A lone phenylalanine, set in a loop near the start of the chain, stands out in the site considered here on a pseudouridine synthase RsuA/RluA-like domain-containing protein. The site also includes a valine-rich strand, part of a helix and several acidic side chains.

The target sequence is: MLQRKEFSEERKISKFYRALVTGILDDDEVVVTQPIGLVHYPGVAEGLYAACSSGKPAMSKVCVLERLAHQNHTLVQVEIHSGRPHQIRIHLAYIGHPLVDLEQAMLHQHILRQHR

The binder, a nanobody, starts as: QVQLVESGGGSVQAGGSLRLSCAASGNISSIKAMGWFRQGPGKEREGVASILLRFGSTYYTDSVKGRFTISQDNAKNTIYLQMNSLKPEDTAMYFCAGLTSNYVSLLKPSGYDYWGRGTQVTVSS

A model of the two together, with the target as the first chain:
Amino acid sequence: MLQRKEFSEERKISKFYRALVTGILDDDEVVVTQPIGLVHYPGVAEGLYAACSSGKPAMSKVCVLERLAHQNHTLVQVEIHSGRPHQIRIHLAYIGHPLVDLEQAMLHQHILRQHR
Amino acid sequence: QVQLVESGGGSVQAGGSLRLSCAASGNISSIKAMGWFRQGPGKEREGVASILLRFGSTYYTDSVKGRFTISQDNAKNTIYLQMNSLKPEDTAMYFCAGLTSNYVSLLKPSGYDYWGRGTQVTVSS
Repeated sequence: MLQRKEFSEERKISKFYRALVTGILDDDEVVVTQPIGLVHYPGVAEGLYAACSSGKPAMSKVCVLERLAHQNHTLVQVEIHSGRPHQIRIHLAYIGHPLVDLEQAMLHQHILRQHR
Repeated sequence: QVQLVESGGGSVQAGGSLRLSCAASGNISSIKAMGWFRQGPGKEREGVASILLRFGSTYYTDSVKGRFTISQDNAKNTIYLQMNSLKPEDTAMYFCAGLTSNYVSLLKPSGYDYWGRGTQVTVSS
């Protein structure tokens, strides 16, 4: 059977973040739907949040703001709704464009919330 | 091992309506998104509308916004494209497509894994 709709737009709380990622994204807009969950590793008493097929649903819309070819970086806007722990980091890494600097991504997150 | 079968195409006068159907069969539980694409004479295949099945989110190319609606009927493993206010420039072969990735370009054909054979839509002035 085809997958059913399981999530409603009744809670339309959008959060927008800017992030600097490694590499140049080819597409101007992509949607990432990789679930995120707690994954346990040998030697780690507590699990780590990661991409996990049995995890909770997560959706991020990634839009290119500027391609910085000289630096081999891309500036993106990421739209999420009720996000999972570390969702932006996990989803950007999942598509092969990890964050360049987590501290700069956090700064951009605060700036975008102020300017929304 | 996925089959997508389009139906509902035909000829209609400008301003008219058509509803396309795409029935999915086979190993379809892994399909994450489905979409409609079209190709006119001498043109490249372009995205028309897509739906993320589990989320219900829909996406449309600008030229069809407000006129076309993509929808899903889970009981029949079918998606639809309701096409209203049809114009001659909507004339094309319309294809149903599906993808299994958790990563999708909104309306780009290169992101889709499975394709139907298409159904012709002809809009006369």

Structures and outcomes alike are computed rather than measured, with each mutation judged by how a predicted interface responds. Numbering runs sequentially along each chain and follows no antibody scheme.

At the start, the binder's CDR1 lies against the target's first few residues, CDR2 meets the loops around target F7 and M59, and CDR3 pairs with the backbone of target V31 and T33. Each variant is made from the best design so far, the template, and compared with it.

## N102→V

What happens when valine replaces this CDR3 asparagine? The calculation strongly disfavors it. Binder N102 hydrogen-bonds to target T33 and Q34 and rests against target Y94. Valine cannot form side-chain hydrogen bonds, which may matter, but the variant has no reliable predicted placement in which to check.

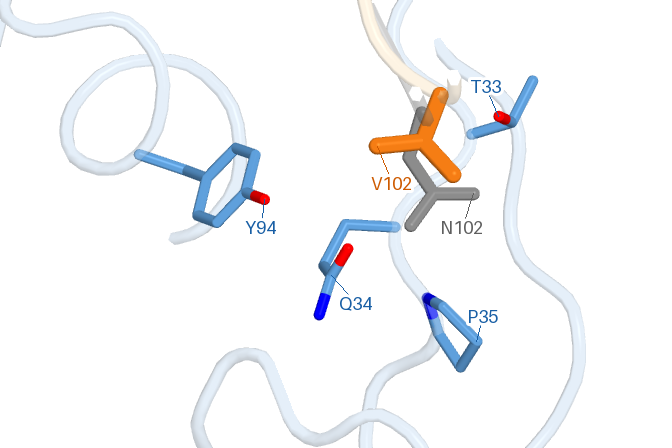
N102→V beside target T33, Q34, P35 and Y94, with the old side chain gray, the new one orange and the target's residues blue. Dashes in these pictures mark polar contacts in a single prediction; some don't hold up in repeat predictions, and the text doesn't count them.

## N102→Y/L106→P

What about tyrosine there, with a proline farther along CDR3? This pair is favored and becomes the template. Binder Y102 keeps the backbone bonds to target T33 and loses the hydrogen bond to Q34, while its larger side chain reaches target P35. Binder P106 lies against target V31, as the leucine did. Because the mutations arrive together, neither can take the credit alone.

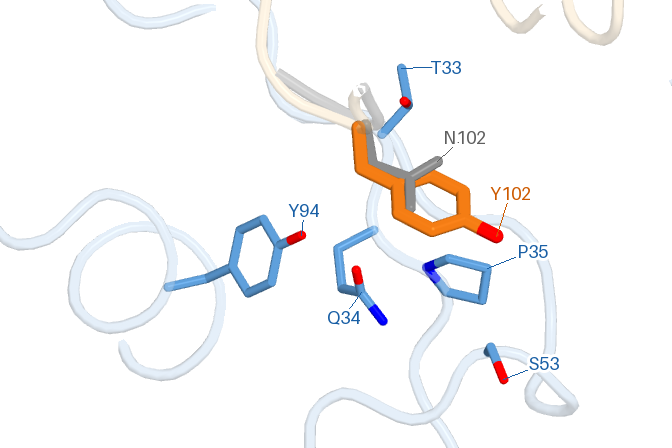
N102→Y with target T33, Q34, P35 and Y94.

## V104→I

Does one extra carbon at binder position 104 matter? It does: isoleucine is favored by the calculation and carried forward. The backbone still pairs with target V31, and the side chain now nestles against target V31 and T33, probably covering the strand better. Nearby, binder Y103 gains a hydrogen bond to target D27, while binder Y102 and S105 give up hydrogen bonding to target T33 and E29, though Y102 keeps its backbone pairing.

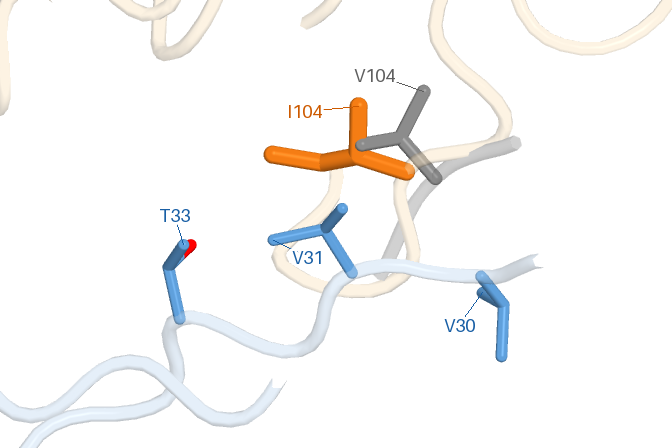
V104→I with target V30, V31 and T33.

## Y102→V

How does valine at 102 fare in this remodelled loop? The variant is disfavored. The backbone pairing with target T33 survives, but the short side chain misses target P35, and binder I104 loses its contact with T33. Reduced packing along this stretch is a plausible cost.

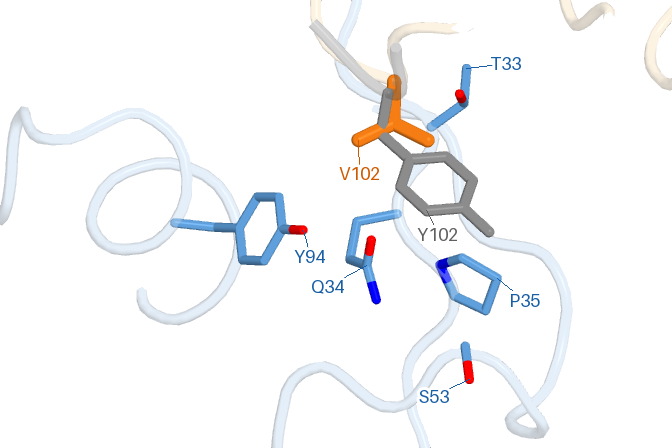
Y102→V among target T33, Q34, P35 and Y94.

## I104→E/S105→V

Suppose binder position 104 becomes acidic and its neighbor nonpolar: what follows? The calculation disfavors the combination. E104 keeps the backbone bond to target V31 but none of isoleucine's packing, and V105 touches target D27 without serine's hydrogen bond. Farther off, binder R54 loses its salt bridge to target E6. A charge beside a valine and a hydrocarbon beside an aspartate both look like poor matches, although their effects cannot be separated.

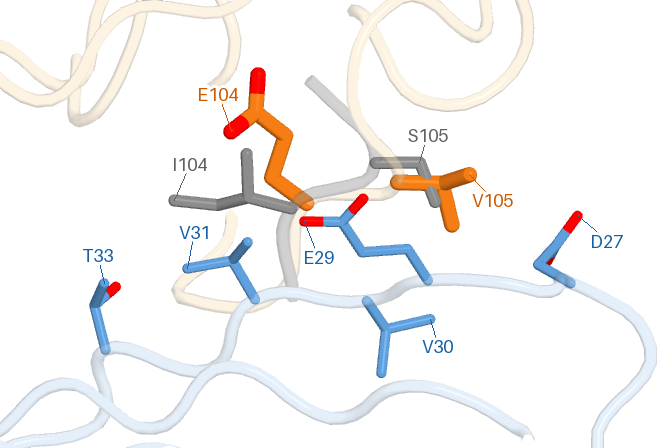
I104→E/S105→V with target D27, E29, V30, V31 and T33.

## L53→F/Y102→V

What if a phenylalanine in CDR2 accompanies valine at 102? This variant is disfavored too. Binder F53 lies against target L2 and Q3, as leucine does, and adds a backbone bond to target K5. Binder V102 again falls short of target P35. Since that mutation is disfavored alone, it could account for the result.

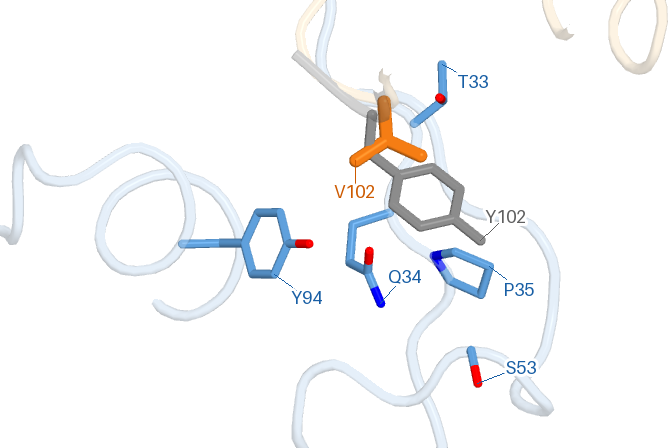
The Y102→V mutation with target T33, Q34, P35 and Y94.

## S105→P

How does CDR3 take a second proline, next to the first? The mutation is favored and joins the template. Serine's hydrogen bond to target D27 disappears, and proline only grazes target D27, E29 and V30, while binder K108 comes to rest against D27. These contacts hardly explain the gain. Proline restricts the backbone, so it may steady the loop in a suitable shape.

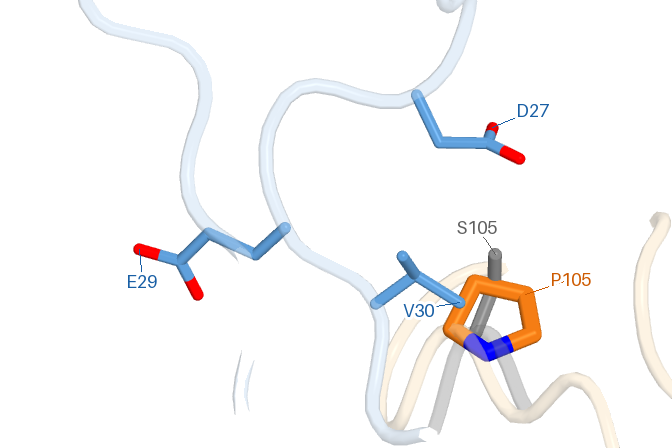
S105→P near target D27, E29 and V30.

## I104→L

Are isoleucine and leucine interchangeable at binder position 104? Not in the calculation, which disfavors leucine. It keeps both the backbone bond and the packing with target V31, but loses touch with target T33. Binder L52 shifts from V31 to T33. The two isomers are equal in size, so shape is the likely difference.

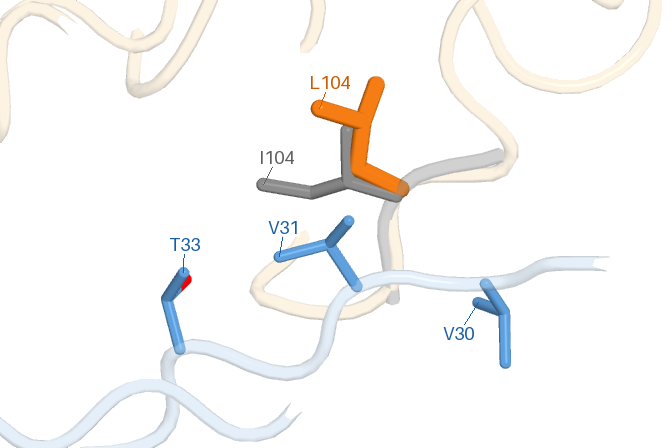
I104→L with target V30, V31 and T33.

## F55→S/S57→N

What comes of placing serine and asparagine at these CDR2 positions? The pair is heavily disfavored. In the template, binder F55 sits among target F7, T33, P57, A58 and M59, and binder S57 hydrogen-bonds to target E9. The variant yields no trustworthy complex. Removing a ring from such nonpolar surroundings is a likely cause, though the second mutation may contribute.

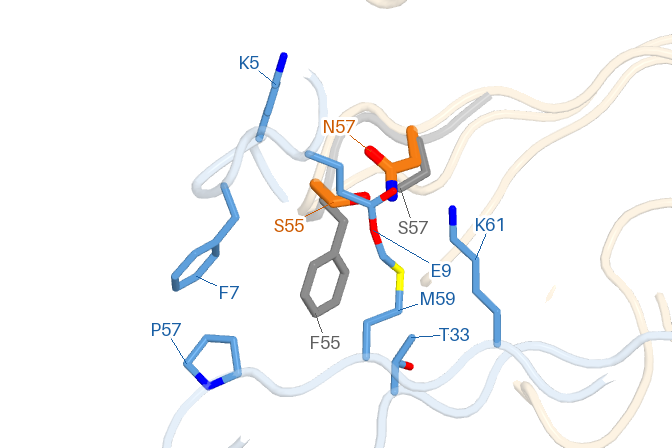
F55→S/S57→N laid onto the template's pose, with target F7, E9, T33, P57 and M59.

## S29→Q/I31→T

How does CDR1 respond to glutamine and threonine? The calculation has no real preference, so the template stays. Binder S29 only brushes target M1 and Q3, and binder I31 leans on target L2. Neither replacement holds a lasting contact, and binder L53 lets go of target Q3 and K5. These contacts with the start of the target chain seem to count for little.

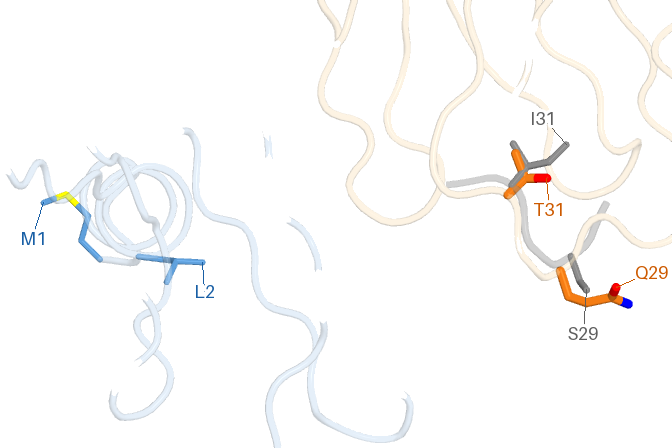
S29→Q/I31→T beside target M1 and L2.

## Y103→M

Can methionine stand in for the tyrosine at binder position 103? No, it is strongly disfavored. Tyrosine spans target L25, D27, V30 and I95 and hydrogen-bonds to D27, whereas methionine retains only V30 and I95. This patch appears to suit a broad ring with a polar tip, able to serve both the nonpolar residues and the aspartate.

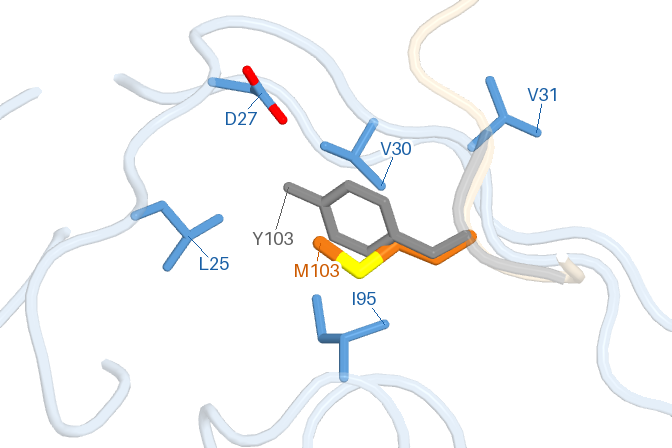
Y103→M with target L25, D27, V30 and I95.

## Y102→G/Y103→L

And if these neighboring tyrosines become glycine and leucine? The calculation disfavors this by a wide margin. Binder G102 still hydrogen-bonds to target T33 but has no side chain to lay against Q34, P35 or Y94. Binder L103, like methionine, keeps target V30 and I95 and loses L25 and D27. Backbone pairing apparently cannot make up for the combined losses.

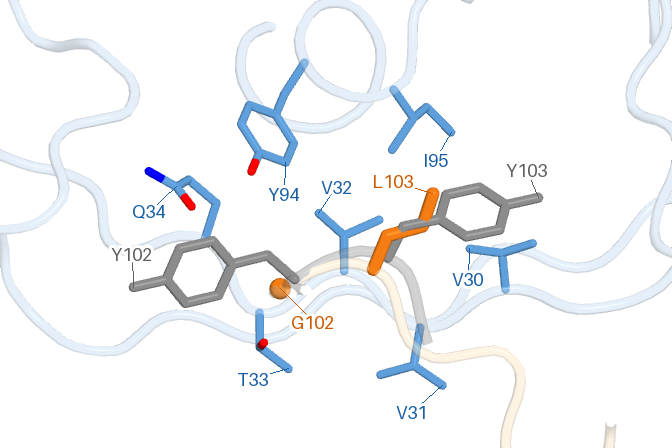
Y102→G/Y103→L with target V30, T33, Q34, Y94 and I95.

## I104→F

What does an aromatic ring do at binder position 104? It is neither favored nor disfavored, and isoleucine remains. Phenylalanine keeps the backbone bond and packing with target V31 but gives up target T33. Leucine shows the same pattern and fares worse, so the T33 contact cannot be the whole story. Perhaps the ring's larger surface compensates.

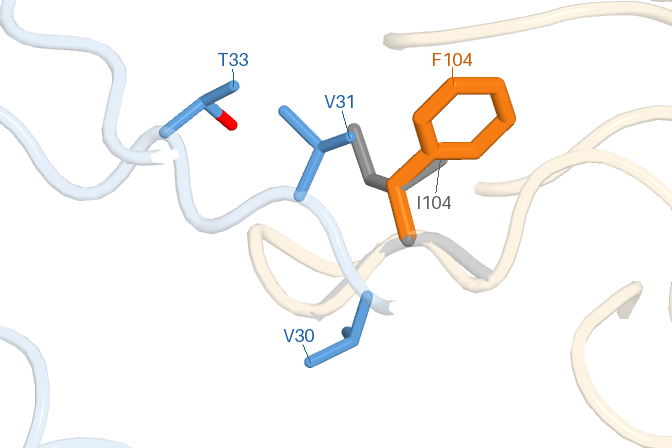
I104→F with target V30, V31 and T33.

## F55→R

Would arginine's long side chain serve at binder position 55? The mutation is sharply disfavored by the calculation. No dependable arrangement of the two proteins emerges, so there are no new contacts to read. A flexible, charged group probably cannot replace a flat ring among target F7, P57, A58 and M59. This time the effect traces to position 55 alone.

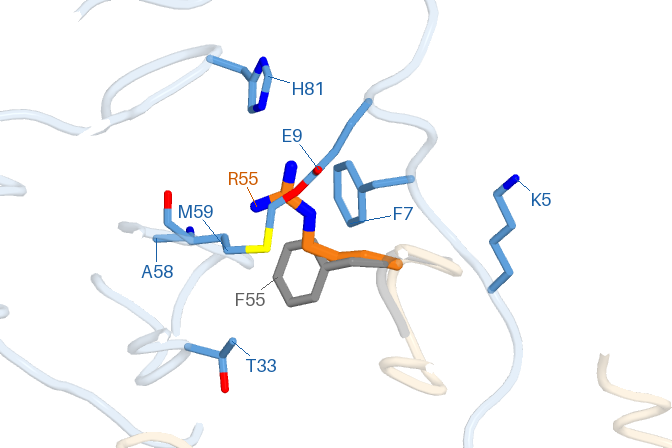
F55→R laid onto the template's pose, with target F7, E9, T33, A58 and M59.

## Y102→L

How does leucine compare with tyrosine at binder position 102? It is strongly disfavored. Tyrosine lies along target T33, Q34, P35 and Y94, while the leucine variant cannot be placed with confidence. Together with the valine results, this suggests that a purely aliphatic side chain is a poor partner for this partly polar surface.

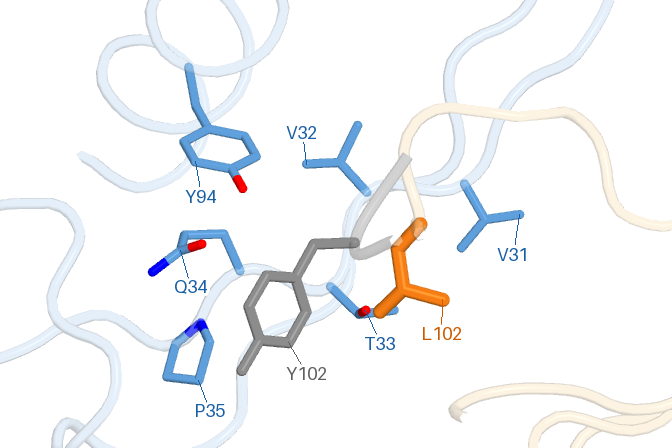
Y102→L laid onto the template's pose, with target T33, Q34, P35 and Y94.

## L53→W

What changes when a bulky tryptophan enters CDR2? The calculation rates it about level with the template, and it is not kept. Binder L53 touches target L2 and Q3 and pairs with the backbone of K5, whereas W53 finds no stable partner. Binder A24 and I28 also release target L2, another sign that this end of the target contributes little.

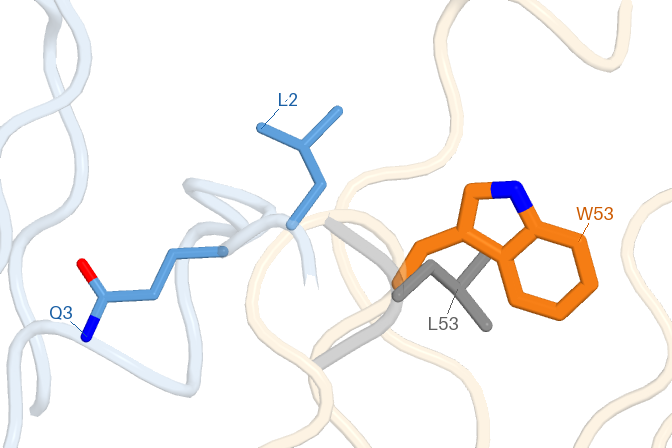
L53→W near target L2 and Q3.

## S57→E

How is a negative charge received at binder position 57? The outcome is essentially unchanged, and serine stays. Glutamate exchanges the hydrogen bond to target E9 for a salt bridge with target K61 and contact with M59. Meanwhile, binder A24, I28 and I31 lose target L2. A new salt bridge need not bring a net gain.

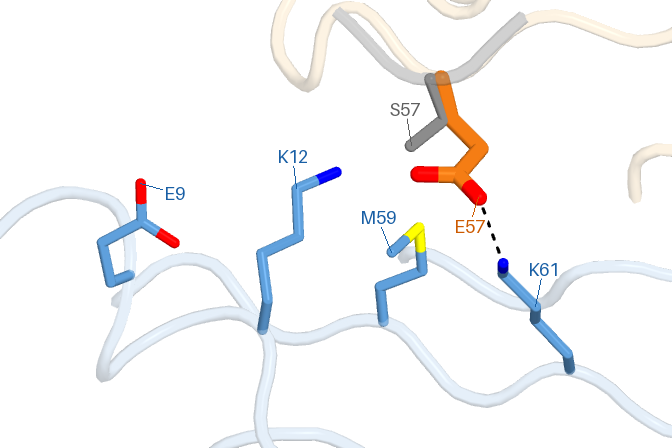
S57→E with target E9, K12, M59 and K61.

## Y102→N

What if binder position 102 returns to its original asparagine? The calculation favors neither over the other, so tyrosine is retained. Asparagine misses target P35 but hydrogen-bonds to target T33 and Q34, apparently an even trade. This hints that L106→P helped in the earlier double mutation, although the loop has changed since then.

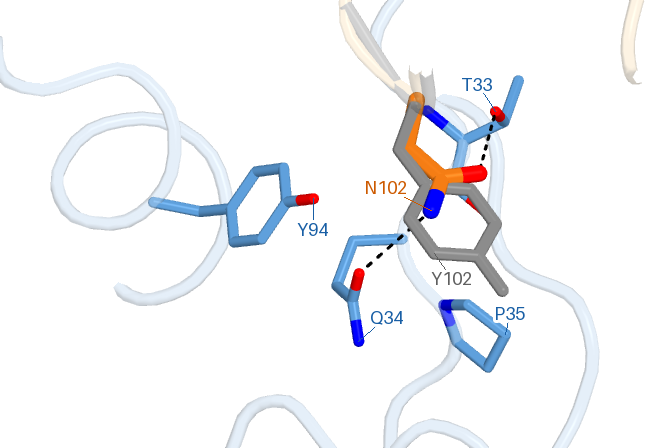
Y102→N with target T33, Q34, P35 and Y94.

## What this target asks of a binder

The best design carries N102→Y/V104→I/S105→P/L106→P, all in CDR3. It is strongly favored over the starting nanobody, and its interface is predicted with confidence.

Its sequence is: QVQLVESGGGSVQAGGSLRLSCAASGNISSIKAMGWFRQGPGKEREGVASILLRFGSTYYTDSVKGRFTISQDNAKNTIYLQMNSLKPEDTAMYFCAGLTSYYIPPLKPSGYDYWGRGTQVTVSS

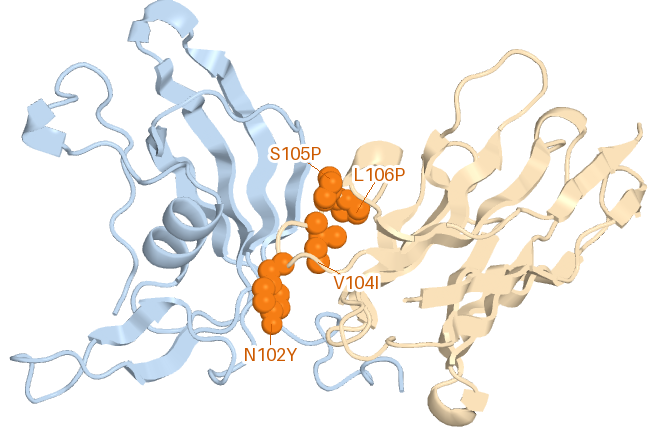
The whole final complex, with the target pale blue, the binder pale orange and the side chains that differ from the start as orange spheres.

The predictions favor a binder with two aromatic anchors: F55, among target F7, P57, A58 and M59, and Y103, which covers target L25, V30 and I95 while hydrogen-bonding to D27. CDR3 also pairs its backbone with target V31 and T33. Along that stretch, binder position 102 does best with a side chain bearing a polar group, tyrosine or asparagine, and position 104 with isoleucine or phenylalanine. Proline is favored at 105, possibly for the shape it gives the loop, while the proline at 106 is supported only as part of a pair.

Binder positions 29, 31, 53 and 57 accept the mutations tried without predicted gain or loss. The predictions argue against valine or leucine at 102, leucine at 104, and glutamate at 104 combined with valine at 105. They weigh heavily against giving up the ring at either 55 or 103.